Student: The site's most distinctive residue is a serine between an aspartate and a methionine, at the start of a helix. The target is a carrier domain-containing protein from Paenibacillus, and the binder is a 94-residue helical minibinder.

Target: MNQTAMEAVIIEHVKQILPQQIEIEPTTKLLETGIDSMSFIRLVVLLEEAFNIVIEDEEILLENFTSVETIRNLIQKCLDSKQ

Starting binder: SEIERLRAEVEGLEGASSETDLRMAKESVVRIIKAAKKFVRRAATILRGLRAAGASEAEIRRAERELEPEIAQLFDLFDRIQATIDRIEAELAA

Structure prediction before any mutation:
């Protein structure tokens, strides 16, 4: 799956958990969108299911989830380590 | 008891100001996230199982109410430790 396709899937899930309907681009600062801690953890669980990965607890830091682009990088890292 | 241990960690760090305290607070976030993911997954599994078994909406809501207190406590701890991290980082940057 290429980077653009991954970002589209991530954006789709982010939109499901957002409190408002907001246009999301790969560089949008997600913390500025009003996402709360519950939505954040729900997003992590949803992404693990969507990509069939396990995101290590140590990787679940707000600095790794600042944008769709940052999330894509983390997911790619998880996918690469499954090999 | 896990939530109680995590609460003690959070409370012990809420007055702290050092770089060592910041590192410890970030480690506490990881432990809180681990517990929260576990409880979110468990809740989802329980509710999914109830729906598959034909549980009524009343039964589903009862199960949700029974699961909510532990999850809510973990999210409260997450918010508190994150606020502590933000405070320490601001103080160290000053």
């Amino acid at each position: 799956m290429n980077q653009t396709a991954m970002e589209a899937v991530i954006i789709e899930h982010v939109k499901q958990i957002l409190p408002q309907q907001i246009e999301i681009e790969p560089t949008t600062k997600l913390l500025e969108t009003g996402i709360d801690s519950m939505s954040f953890i729900r997003l992590v669980v949803l992404l693990e299911e969507a990509f069939n990965i396990v995101i290590e607890d140590e990787e679940i830091l707000l600095e790794n989830f600042t944008s769709v682009e940052t999330i894509r990088n983390l997911i790619q890292k998880c996918l690469d380590s499954k090999q | 008891s896990e939530i109680e241990r995590l609460r003690a960690e959070v409370e012990g760090l809420e007055g702290a100001s050092s770089e060592t305290d910041l590192r410890m607070a970030k480690e506490s976030v990881v432990r809180i996230i681990k517990a929260a993911k576990k409880f979110v997954r468990r809740a989802a599994t329980i509710l999914r199982g109830l729906r598959a078994a034909g549980a009524s909406e009343a039964e589903i809501r009862r199960a949700e109410r029974e699961l909510e207190p532990e999850i809510a406590q973990l999210f409260d701890l997450f918010d508190r430790i994150q606020a502590t991290i933000d405070r320490i980082e601001a103080e160290l940057a000053a």

How do they meet?

Tutor: That serine, target S37, faces binder helix 3. Binder helix 2 covers the target's hydrophobic I41, V45 and I60 and reaches its acidic E48, D57 and E58. All structures and binding changes here are computed predictions, not laboratory measurements.

Student: Binder F78, on helix 3, rests against target S37 and F40. Is the F78M variant affinity-enhancing, affinity-reducing or neutral?

Tutor: Predicted to be affinity-reducing, so the start remains the incumbent, our best so far. The variant has no reliable placement on the target, so contacts cannot explain the loss.

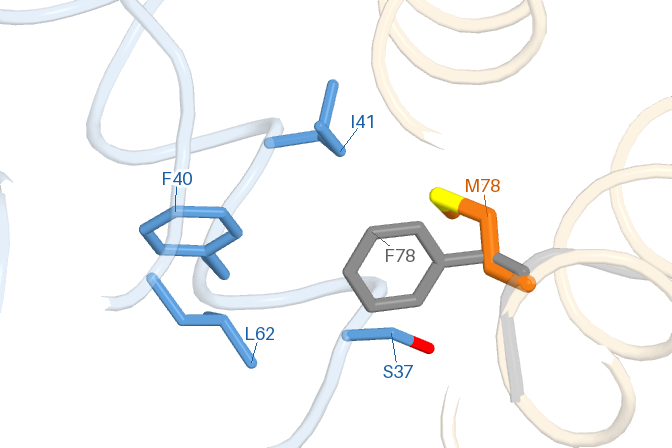
F78M laid onto the incumbent's pose, with the old side chain gray, the new one orange, and target S37, F40, I41 and L62 blue. Only one of the repeated predictions is pictured each time, with dashes for its possible hydrogen bonds; the discussion ignores those that don't recur across predictions.

Student: On helix 2, binder V30 touches target D57 and E58. Binder K37 forms salt bridges with target E48 and D57, hydrogen-bonds to the I55 backbone and touches I60. How does V30R/K37L rank?

Tutor: Below the incumbent in predicted binding, with no dependable pose. Leucine cannot supply lysine's polar bonds, a plausible cause, though either mutation could be responsible.

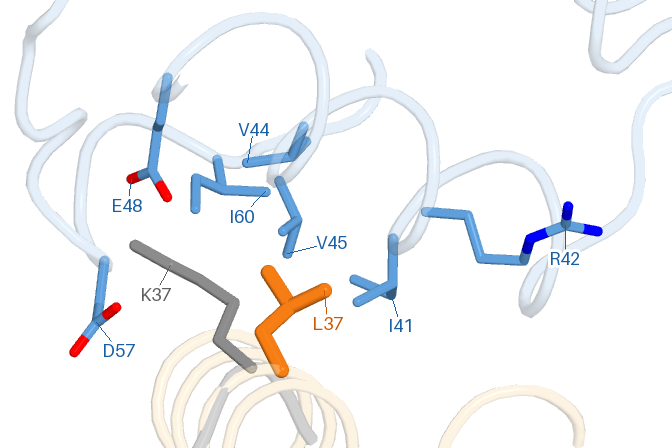
K37L laid onto the incumbent's pose, near target E48, D57 and I60.

Student: K37R/I88M keeps the charge facing those target acids and changes binder I88, which has no steady target contact. Is the effect enhancing, neutral or detrimental?

Tutor: Detrimental to modelled affinity, and the pose is again uncertain. Arginine's broad tip may fit poorly where lysine's compact one sits, but I88M is not ruled out.

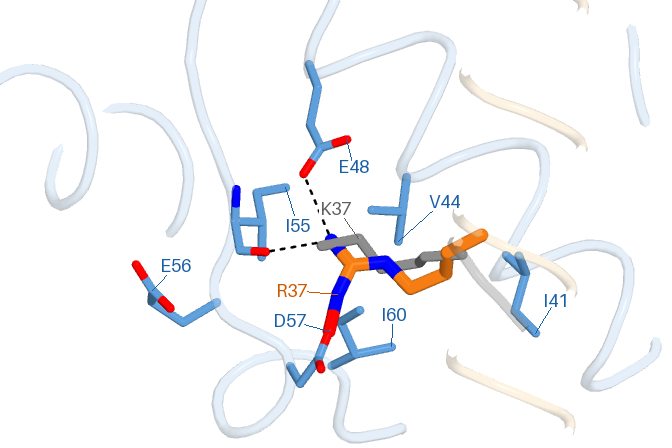
K37R among target E48, I55, D57 and I60.

Student: Binder I33 lies against target I41 and I60, and binder K34 against target D57. Briefly: I33V/K34I and binding?

Tutor: The pair is predicted to impair it, leaving no trustworthy pose. A shorter hydrophobic side chain or a missing charge beside the aspartate could each contribute.

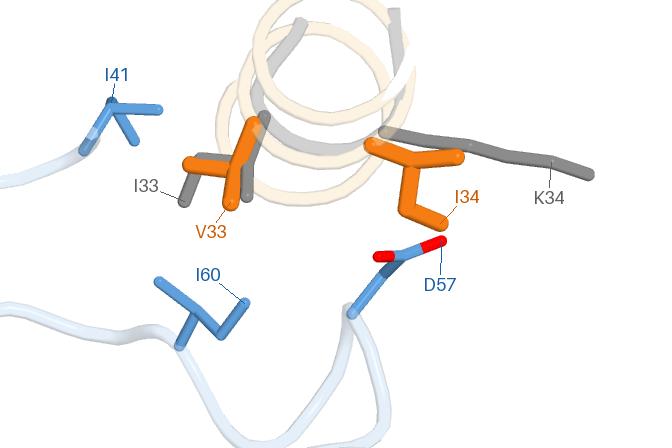
I33V/K34I laid onto the incumbent's pose, beside target I41, D57 and I60.

Student: Binder I71, on helix 3, makes no consistent contact with the target. Does I71R disrupt association?

Tutor: No, predicted association is strongly promoted, and this variant becomes the incumbent. R71 reaches target M38, while binder I33 gains target D57 and binder V40 gains target R42. The longer side chain probably covers the methionine and helps seat the binder.

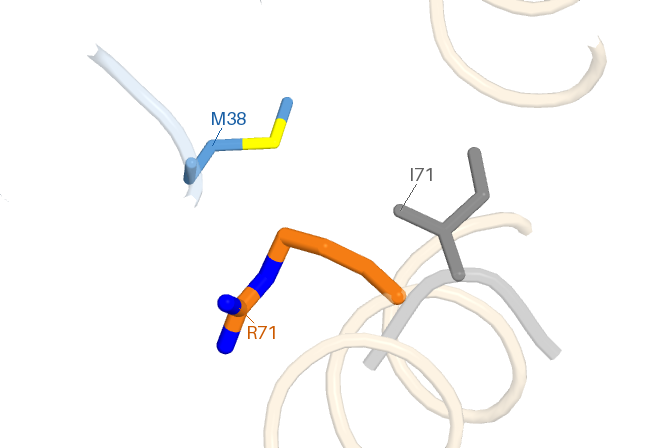
I71R beside target M38.

Student: Binder F78 still touches target S37 and F40. How would you classify the F78L variant?

Tutor: As affinity-reducing in the prediction. L78 meets target I41 in place of those residues, apparently a poor exchange in this background.

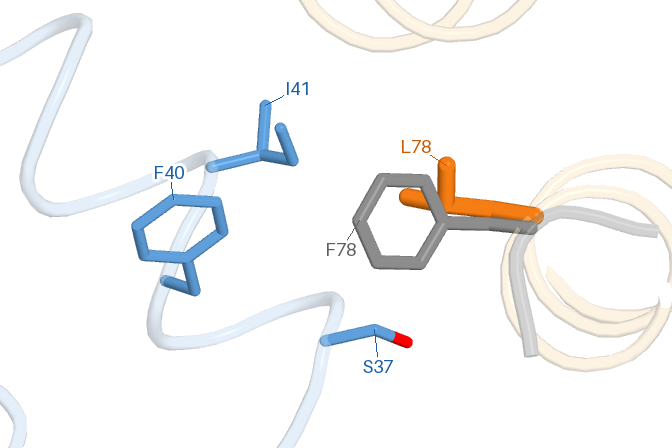
F78L with target S37, F40 and I41.

Student: V30L enlarges the binder valine next to target D57 and E58. Where does it rank against the incumbent?

Tutor: Below it in computed binding. L30 keeps both neighbors, and binder R48 gains a salt bridge to target E49, but binder F75 loses target S37 and binder F78 loses target F40. The extra bulk may shift how helix 3 sits.

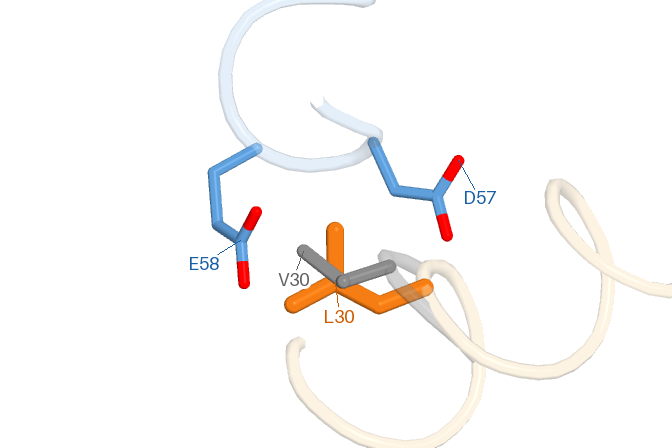
V30L beside target D57 and E58.

Student: F78Q puts a polar amide where the binder's ring meets target S37 and F40. Enhancing, neutral or detrimental?

Tutor: Neutral for predicted affinity, so it is not kept. Q78 retains target S37, binder A36 and F39 gain target M38, and binder K37 gains target I41. That may offset binder F75 losing target I41 and binder D79 losing its hydrogen bond to target S37. The ring seems dispensable.

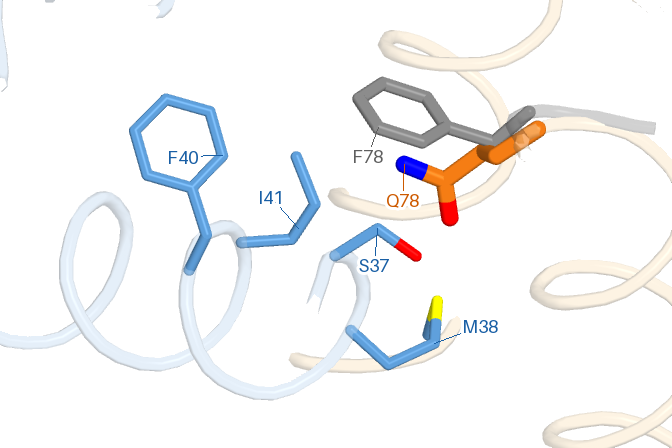
F78Q with target S37, M38, F40 and I41.

Student: Binder V40, on helix 2, sits against target I41, R42 and V45. Briefly: V40D and binding?

Tutor: It is expected to impair it greatly. D40 forms a salt bridge with target R42 and keeps V45 but loses I41, and binder R41 leaves target V45. The ion pair probably cannot repay the cost of placing a charge on a hydrophobic patch.

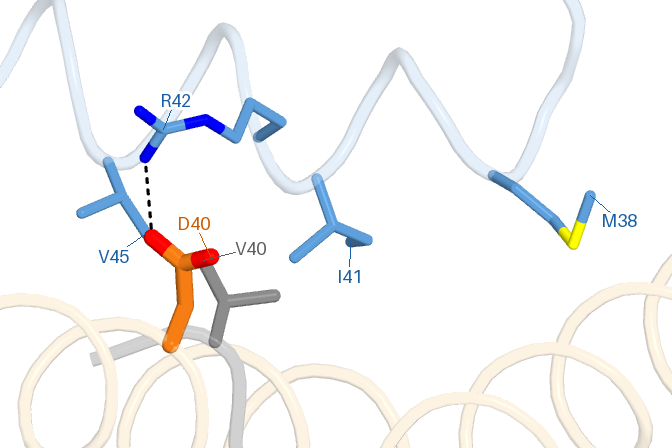
V40D among target M38, I41, R42 and V45.

Student: V30N offers a polar side chain where the binder valine touches target D57 and E58. Does it disrupt association?

Tutor: Yes, severely, in the prediction. N30 touches the same residues, but binder K34 loses target D57. Asparagine's weak helix preference or different shape may matter, though the contacts hardly explain so large a drop.

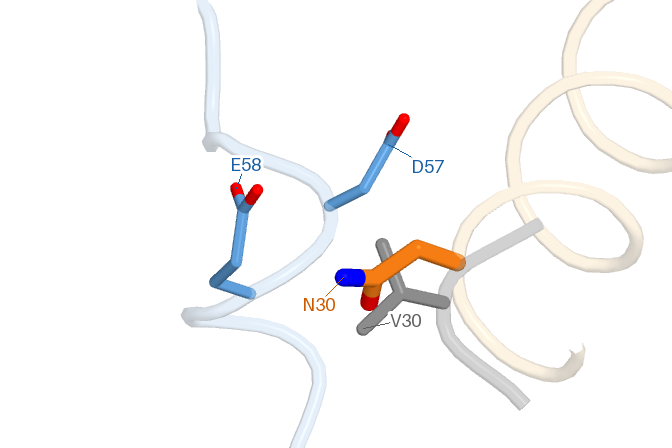
V30N beside target D57 and E58.

Student: V30A/F78I shrinks that same valine and replaces the ring on target S37 and F40. Which class is this variant?

Tutor: Strongly affinity-reducing, as modelled. A30 keeps only target D57, and I78 touches target S37 and I41. Binder I33 loses target D57, and binder R41 loses target V45. Packing seems to loosen, but the blame cannot be divided.

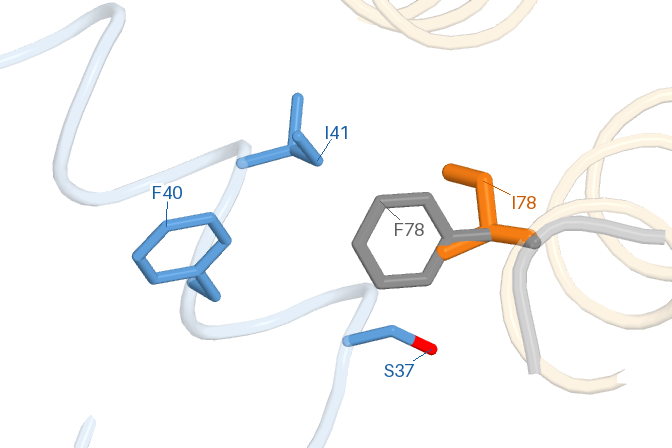
F78I with target S37, F40 and I41.

Student: Binder A36, on helix 2, touches target I41. How should A36L be ranked?

Tutor: Below the incumbent in predicted binding. L36 still meets target I41, while binder K34 loses target D57. A larger side chain may prop the helix away from the surface.

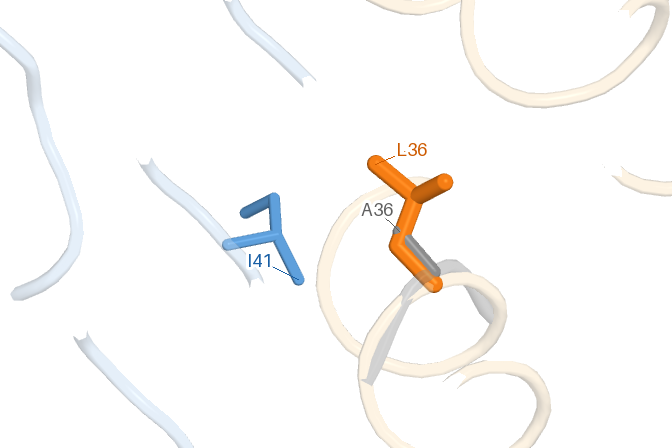
A36L against target I41.

Student: R71M replaces the binder arginine lying on target M38. What is its effect on interface affinity?

Tutor: Detrimental, by the prediction. M71 still touches target M38, but binder R41 loses target V45. Merely reaching the methionine seems insufficient, and a charged or polar tip may suit this spot better.

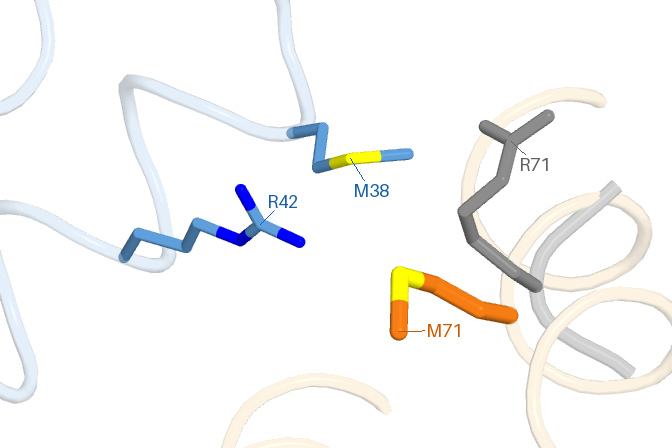
R71M near target M38 and R42.

Student: Binder F75, on helix 3, covers target S37, M38 and I41. Briefly: F75G and binding?

Tutor: It improves predicted binding and joins I71R in the incumbent. G75 only grazes target S37 and M38, but binder A36 and F39 now meet that methionine, and binder R71 forms a salt bridge with target D36. Although glycine usually destabilizes helices, removing the ring may let its neighbors close in.

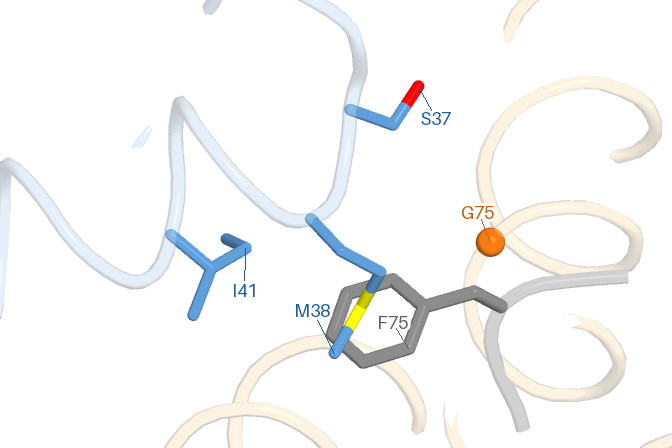
F75G with target S37, M38 and I41.

Student: Binder V30 now touches only target E58, and binder E66 has no regular partner on the target. Does V30T/E66A disrupt association?

Tutor: No, computed association is about unchanged, and the incumbent stays. T30 touches target D57, A66 makes no steady contact, and binder Q82 loses target L62. Threonine may be tolerated because it shares valine's branched shape.

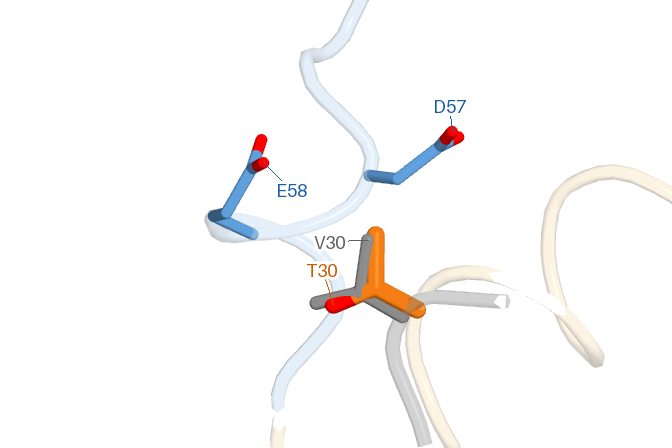
V30T beside target D57 and E58.

Student: Binder V29, on helix 2, lacks a stable contact, while binder F78 now touches target S37, F40 and L62. How do you classify V29R/F78L?

Tutor: As affinity-enhancing in the prediction, and both mutations are carried forward. R29 hydrogen-bonds to the backbone of target I60, and L78 rests on target S37 and I41. Binder K37 loses target I60, and binder Q82 loses target L62. The new hydrogen bond is a tempting explanation, since F78L alone hurts, but that comparison precedes F75G, so neither mutation is isolated here.

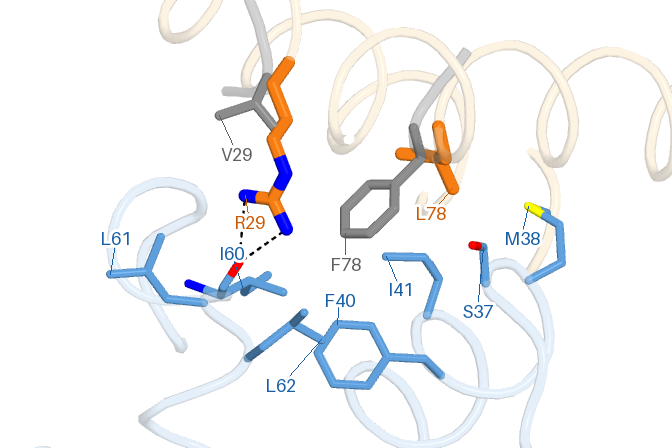
V29R/F78L with target S37, F40, I41, I60 and L62.

Student: Binder V40 touches target R42 and V45. Binder R71 pairs with target D36, lies on M38 and hydrogen-bonds to S39. Where does V40F/R71Y rank?

Tutor: Level with the incumbent in expected binding, so it is not kept. Binder F40 spreads over target M38, I41, R42 and V45. Y71 keeps only target M38, which binder F39 loses. Broader packing may balance the missing polar bonds.

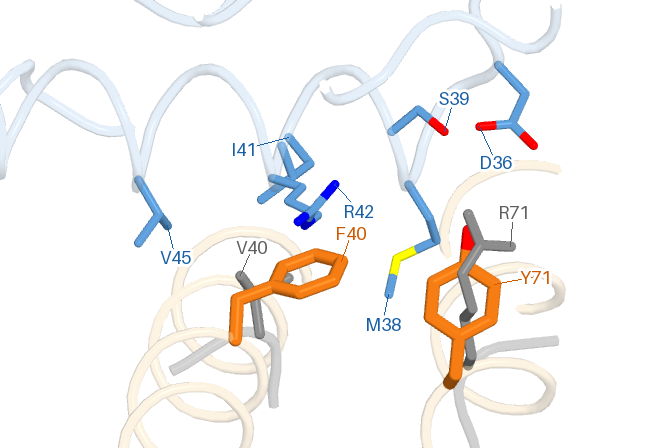
V40F/R71Y among target D36, M38, S39, I41, R42 and V45.

Student: Binder R29 bonds to the target's I60 backbone, and binder K37 engages target V45, E48, D57 and the I55 backbone. Is R29V/K37N enhancing, neutral or detrimental?

Tutor: Highly detrimental to predicted affinity, with no convincing pose. Valine cannot make the arginine's hydrogen bond, and asparagine is short and uncharged. Earlier designs dock with V29, which casts suspicion on K37N without isolating it.

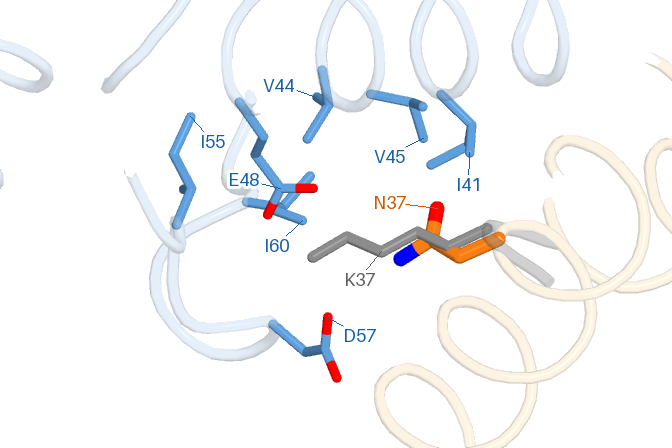
K37N laid onto the incumbent's pose, near target V45, E48, I55 and D57.

Student: R71K keeps a positive charge where the binder arginine meets target D36, M38 and S39. Briefly: what happens to binding?

Tutor: No appreciable effect is predicted, so arginine stays. K71 retains only target M38, which suggests that the salt bridge and hydrogen bond are not essential.

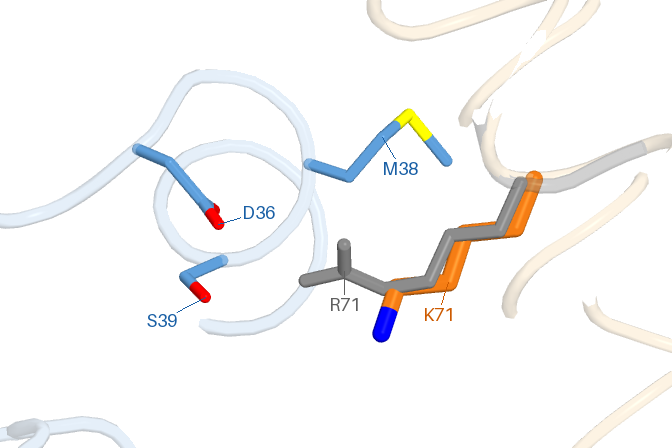
R71K beside target D36, M38 and S39.

Student: Which design is best overall?

Tutor: V29R/I71R/F75G/F78L, with a confidently modelled interface and predicted binding far better than the start's.

Its sequence: SEIERLRAEVEGLEGASSETDLRMAKESRVRIIKAAKKFVRRAATILRGLRAAGASEAEIRRAERELEPERAQLGDLLDRIQATIDRIEAELAA

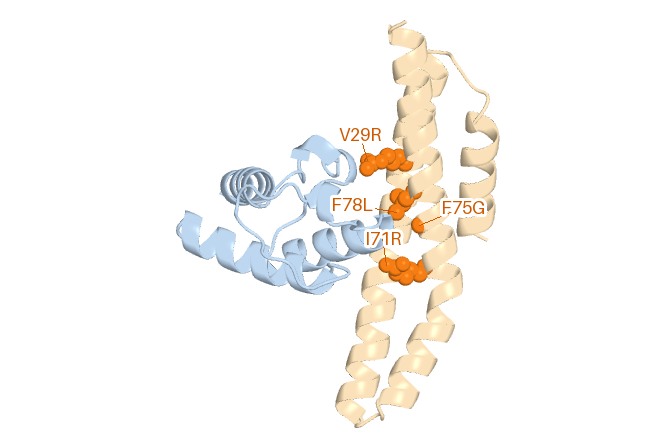
The final complex, with the target pale blue, the binder pale orange and side chains that differ from the start as orange spheres.

Student: What does this target want from a binder?

Tutor: On helix 2, the predictions favor K37 between target E48 and D57. Every variant replacing it fares worse, although each carries another mutation. They also favor I33, a small A36 and a nonpolar residue at 40 over the target's hydrophobic M38, I41, V45 and I60. Binder position 30 suits a compact, branched side chain, and R29 can reach the backbone of the target's loop.

On helix 3, they favor a long, positively charged side chain at 71 over target M38, free space at 75, and D79 beside target S37. Binder position 78 depends on context, with leucine favored in the company of R29 and G75.

They argue against aspartate at binder position 40, leucine at 36, leucine or asparagine at 30, and methionine at 71 or 78. A new salt bridge alone is no assurance of better predicted binding, especially when it costs packing elsewhere.